# Reading the interface of a minibinder with a fungal cytidyltransferase-like protein

The starting design was a helical minibinder of 71 residues, modelled against a cytidyltransferase-like domain-containing protein from Leotiomycetes. Every structure and binding outcome described here was computed rather than measured.

Target sequence: MSTSPSSDPDQMLTHFRQALQSFRTSNAPFRILSSVPKPLNSTSLPPPPPPKTLYILDSSFNPPTLAHARIILSALQSSTSAATPHRVLLLLAIKNADKAPKPASFEERLAMMEIFAQDLLANFKPSSTTQPEQGEVGVDIAVTTLPYFADKYPHISPSEAYPLPETEQVHLVGYDTLVRLLDTKYYPPSHSLKPIQPFLEEHRLRVTYRADHEWGDREAQDRYLSDLGEGKREDIGGLSKWVTEKRIVMVDGRKDGEEVISSTKVRKAVVDGDEKALGKLVTTGVKDWILRNALYKE

Starting binder: SELEDEFKAYFAFYIFAVADIEGLDPDEAEREAERILDATPDEIVAAYERFVAAGNADERLEESYELWRSQ

Helix 1 supplied most of the contacts, running from the target's P188 and Y186, past Y148 and P147, to A93 and F106. Helix 2 formed salt bridges with the target's R180 and K185. Each variant was built on, and compared with, the best design so far, called the parent sequence.

## The loop beside target K95

The change N56W put tryptophan in place of a binder loop asparagine that hydrogen-bonded to the target's K95. Against the target, this variant showed essentially no change in predicted affinity. The tryptophan only grazed K95, suggesting that the hydrogen bond had contributed little. The parent sequence kept N56.

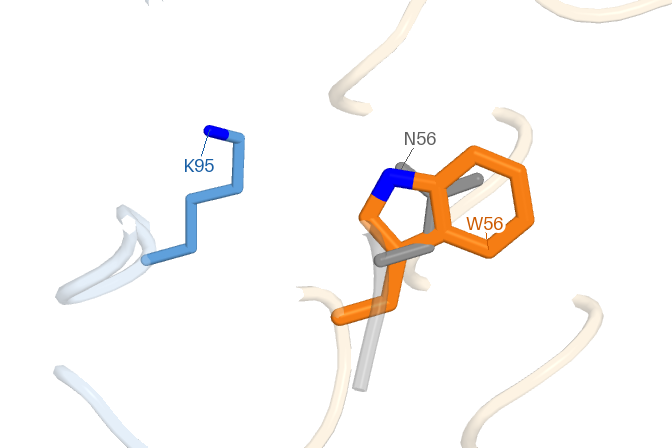
N56W beside target K95, with the old side chain in gray, the new one in orange and the target residue in blue. Throughout, dashed lines are the polar contacts of just the one model drawn; some don't hold up in repeat predictions, and the text doesn't count them.

N56S replaced the same partner of K95 with serine. In this variant, the binder's modelled hold on the target was about the same, and N56 again stayed. Serine also made only slight contact with the lysine. With large and small replacements both tolerated, the position appeared permissive.

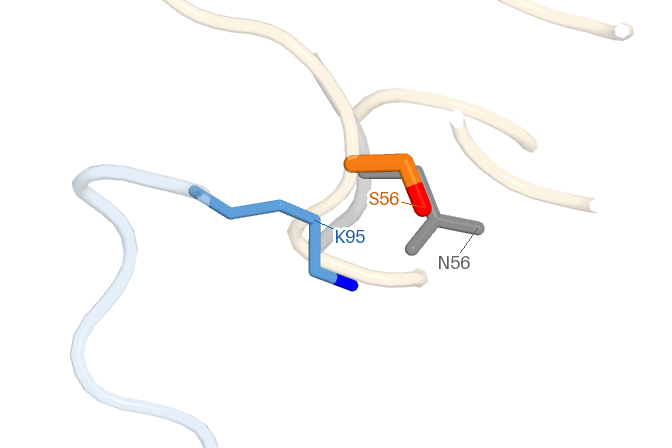
N56S beside target K95.

## The surface around target Y186 and Y148

L37F changed a helix 2 leucine that rested against the target's K185 and Y186. Set against the parent sequence, its predicted affinity came out ahead, and F37 was carried forward. Phenylalanine touched the same residues, but its broad ring probably covered the tyrosine and the hydrocarbon stem of the lysine more fully.

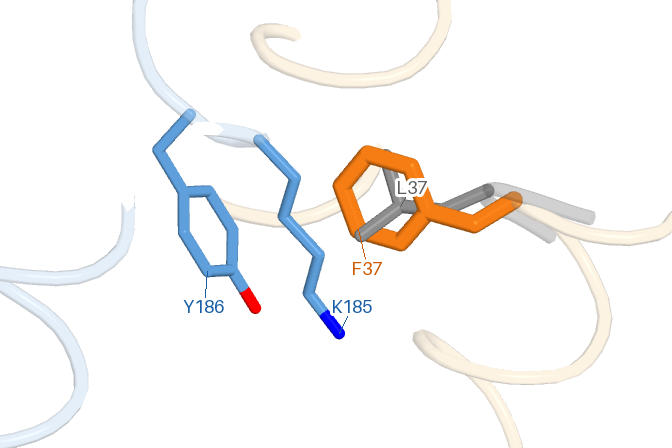
L37F with target K185 and Y186.

F13Q put glutamine in place of a helix 1 phenylalanine that lay against the target's Y148, R180 and Y186. As a result, computed affinity increased, and Q13 joined the parent sequence. Glutamine still touched the tyrosines but no longer leaned on R180. A slimmer, more flexible side chain may have fitted this space more comfortably than a rigid ring.

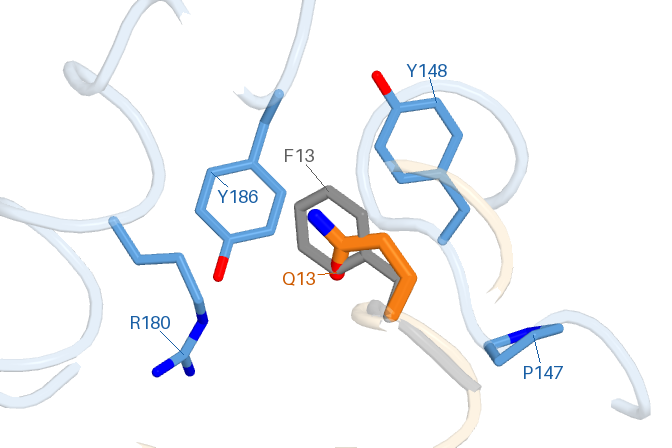
F13Q among target P147, Y148, R180 and Y186.

A9T introduced threonine at a helix 1 alanine that sat against the target's Y186 and P188. The change was predicted to leave the binder less able to bind, so A9 stayed. Threonine kept those contacts and even added a hydrogen bond to the backbone of target K185. Its extra bulk, or the poor helix-forming tendency of a side chain branched so near the backbone, may have outweighed that bond.

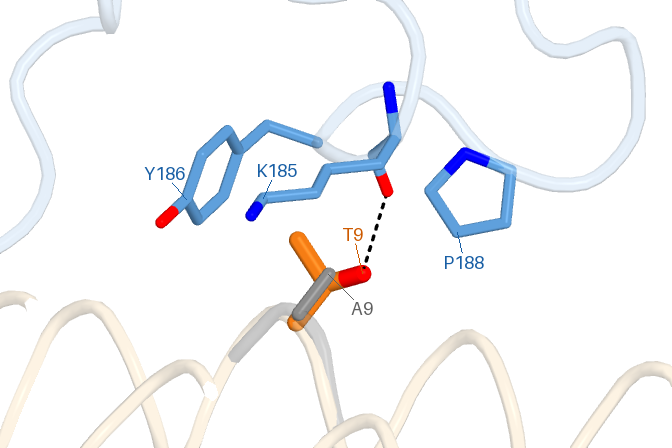
A9T with target K185, Y186 and P188.

Y14S shortened a helix 1 tyrosine that touched the target's P147. This variant brought a gain in predicted affinity, and S14 was retained. The serine hydrogen-bonded to target Y148, which also gained a hydrogen bond from the binder's D58 and contact with its R60. Elsewhere, binder E30 met target W215, while binder I21 lost contact with I94 and binder N56 lost its bond to K95. Removing the ring plausibly let the binder settle around Y148.

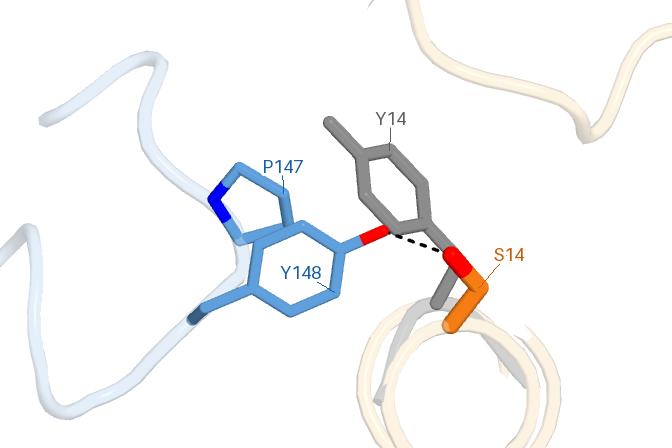
Y14S beside target P147 and Y148.

Q13L exchanged the binder glutamine lying against target Y148 and Y186 for leucine. The modelled grip on the target was essentially unchanged, and Q13 remained. Leucine touched the same tyrosines, while binder F16 gained contact with target Y186 and binder D5 lost contact with target H191. Since a nonpolar residue served as well as glutamine, the earlier gain here probably came from removing the phenyl ring rather than adding polarity.

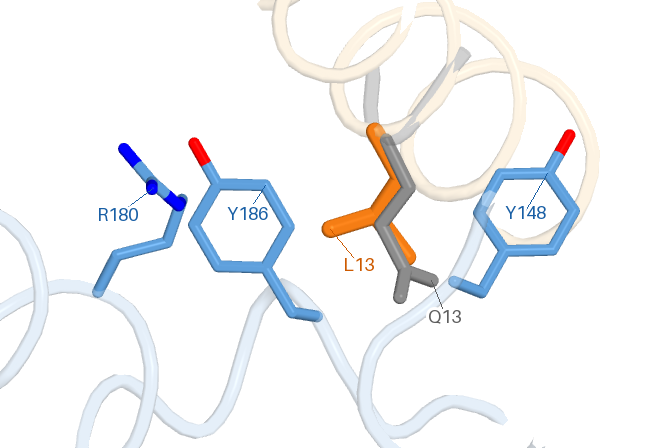
Q13L with target Y148, R180 and Y186.

## Along helix 1

E22D shortened a binder glutamate that formed salt bridges with the target's K95 and K99. After this change, predicted affinity held, and the parent sequence kept E22. Aspartate paired with the same lysines, and binder N56 gained a hydrogen bond to K99. The long, flexible lysines could presumably accommodate either length of acid.

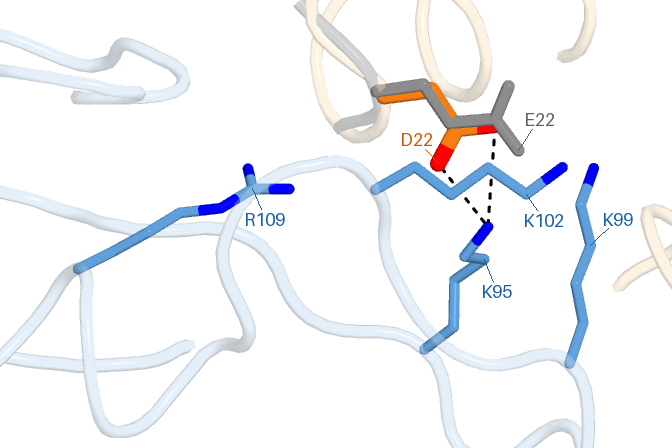
E22D near target K95, K99, K102 and R109.

A9L placed leucine where the binder's alanine met target Y186 and P188. This variant was expected to leave the binder far less able to bind, and it was set aside. Leucine still touched those residues, but the start of helix 1 lost contact: E2 with target P189, and D5 with P188 and H191. New contacts from binder F16 to Y186 and N56 to K99 did not compensate. Together with A9T, this suggested that the helix lay too close to the target here to accept a larger side chain.

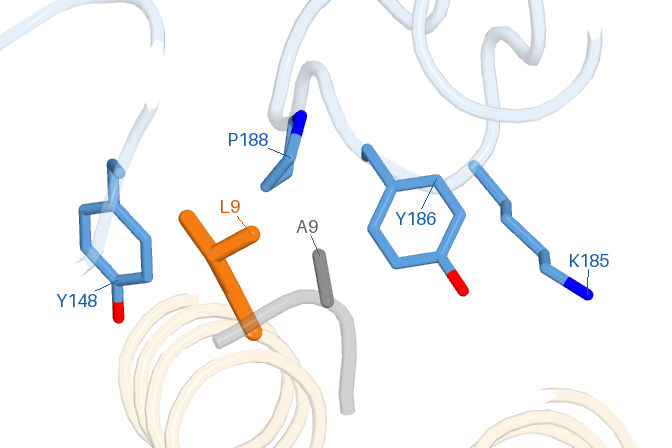
A9L among target Y148, K185, Y186 and P188.

## Loop and helix 2 contacts with the target's tyrosines

D58Q changed a binder loop aspartate that touched the target's P147 and Y148 and hydrogen-bonded to the latter. The prediction showed no real change in affinity, and the aspartate stayed. Glutamine retained only the P147 contact, so this position's hydrogen bond to Y148 seemed dispensable.

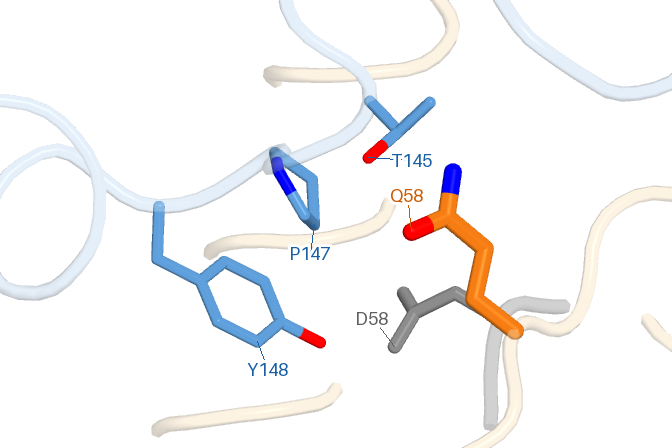
Binder D58Q near target T145, P147 and Y148.

F37D replaced the helix 2 ring lying over target K185 and Y186 with aspartate. In this variant, the binder's predicted hold was far weaker, and F37 was kept. Aspartate scarcely reached K185 and no longer touched Y186. Binder D5 lost contact with target P188 and H191, and binder E30 with W215, although F16 gained contact with Y186. An acid near a lysine can look attractive, but no salt bridge formed. As with L37F, nonpolar coverage appeared to be what mattered.

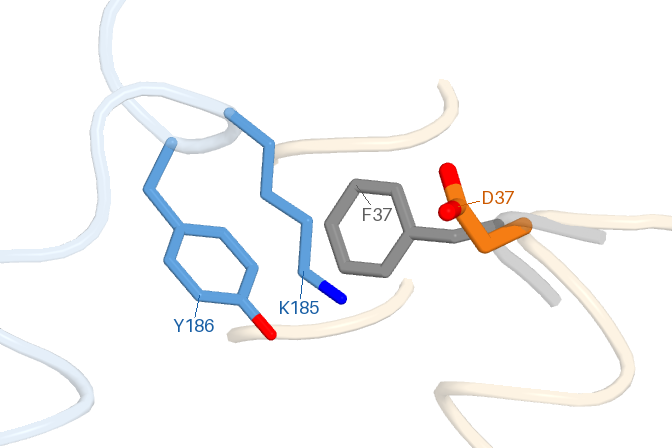
F37D with target K185 and Y186.

## Around target R210, E214 and S60

D27L substituted leucine for a helix 2 aspartate that formed a salt bridge with the target's R210. Its computed affinity came out about even with that of the parent sequence, which kept D27. Leucine rested against target E214 instead. The binder also lost salt bridges from E22 to K95 and from E30 to R180, along with a backbone hydrogen bond from G23 to R267. The contacts alone did not explain why these losses cost so little.

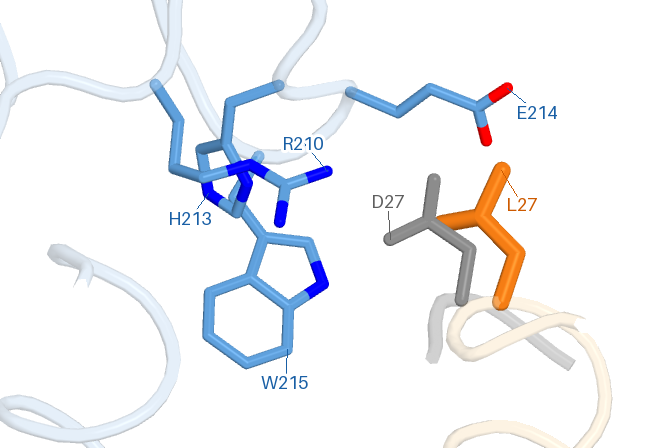
D27L near target R210, H213, E214 and W215.

D20N turned a helix 1 aspartate, which only brushed the target's S60 and R109, into its neutral amide. Predicted affinity increased as a result, and N20 was carried forward. Asparagine hydrogen-bonded to the target's D58, and binder N56 regained its bond to K95. In the starting model, D20 had sat close to that same target aspartate. The likely benefit was exchanging a repelling charge for a hydrogen-bond donor of nearly identical size.

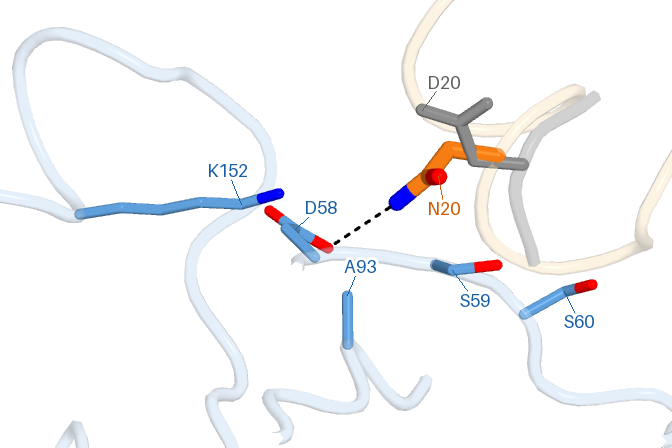
D20N among target D58, S59, S60, A93 and K152.

## The loops carrying target P147 and E214

D58Y put tyrosine in place of the binder's own D58, which touched and hydrogen-bonded to target Y148. The variant was predicted to leave the binder about as able to bind as before, and it was not adopted. Like glutamine earlier, tyrosine lay against target P147 and gave up the Y148 bond, again suggesting a tolerant position.

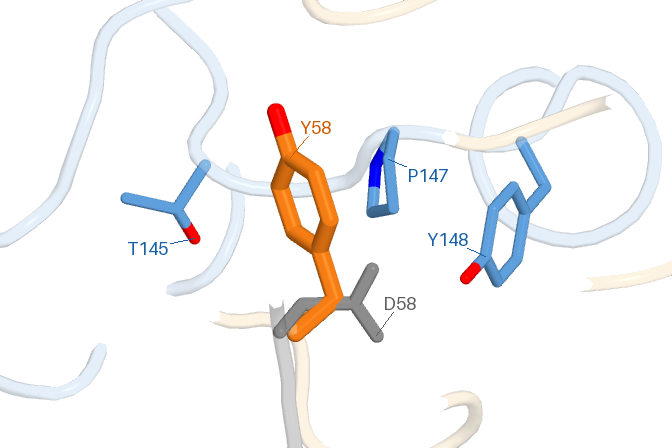
Binder D58Y near target T145, P147 and Y148.

D27V introduced valine at the helix 2 aspartate, which in this parent sequence paired with target R210, hydrogen-bonded to W215 and pressed against the like-charged E214. The result was no appreciable change in predicted affinity, so D27 remained. Valine touched only E214, and the salt bridge from binder R31 to E214 disappeared. For both valine and leucine, relief from charge repulsion may have offset the loss of favorable polar contacts.

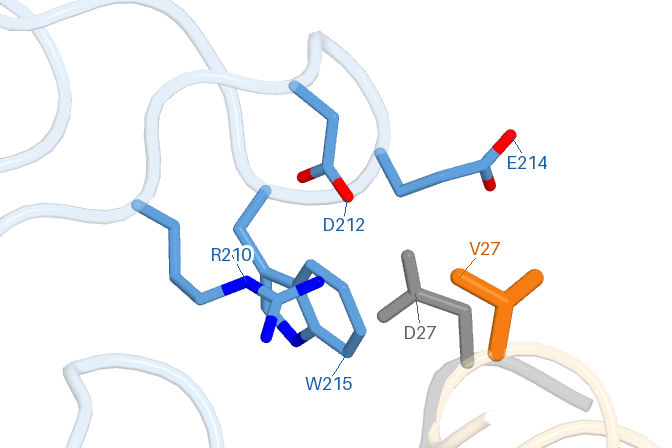
D27V near target R210, D212, E214 and W215.

## The whole interface

The best design overall was F13Q/Y14S/D20N/L37F. Its predicted binding was far better than that of the starting design, and its interface was modelled with confidence.

Final binder: SELEDEFKAYFAQSIFAVANIEGLDPDEAEREAERIFDATPDEIVAAYERFVAAGNADERLEESYELWRSQ

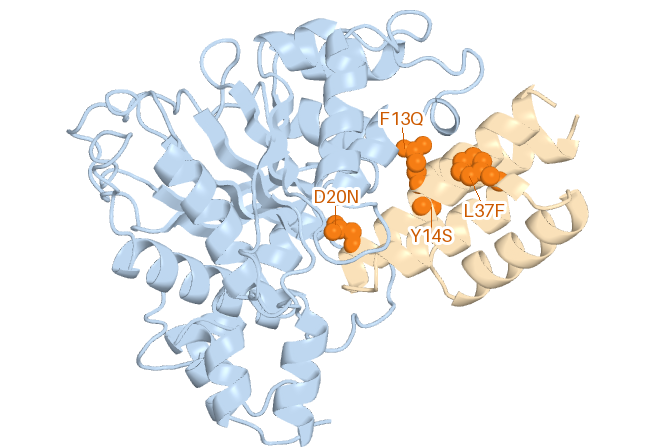
The final complex, with the target in pale blue, the binder in pale orange and the side chains of F13Q/Y14S/D20N/L37F as orange spheres.

The predictions favored an interface carried by helix 1 across the target's Y186 and Y148, supported by helix 2. On the binder, that meant a small alanine at position 9, a medium-sized, nonaromatic residue such as glutamine or leucine at 13, and a small polar serine at 14. They also favored a neutral hydrogen-bond donor at 20, facing the target's D58, and a large nonpolar ring at 37, covering K185 and Y186.

Binder positions 22, 27, 56 and 58 tolerated the replacements tried without predicted benefit, although only acids were compared at 22. The choices the predictions disfavored were bulky rings at 13 and 14, a negative charge at 20 and, above all, a large side chain at 9 or an aspartate at 37.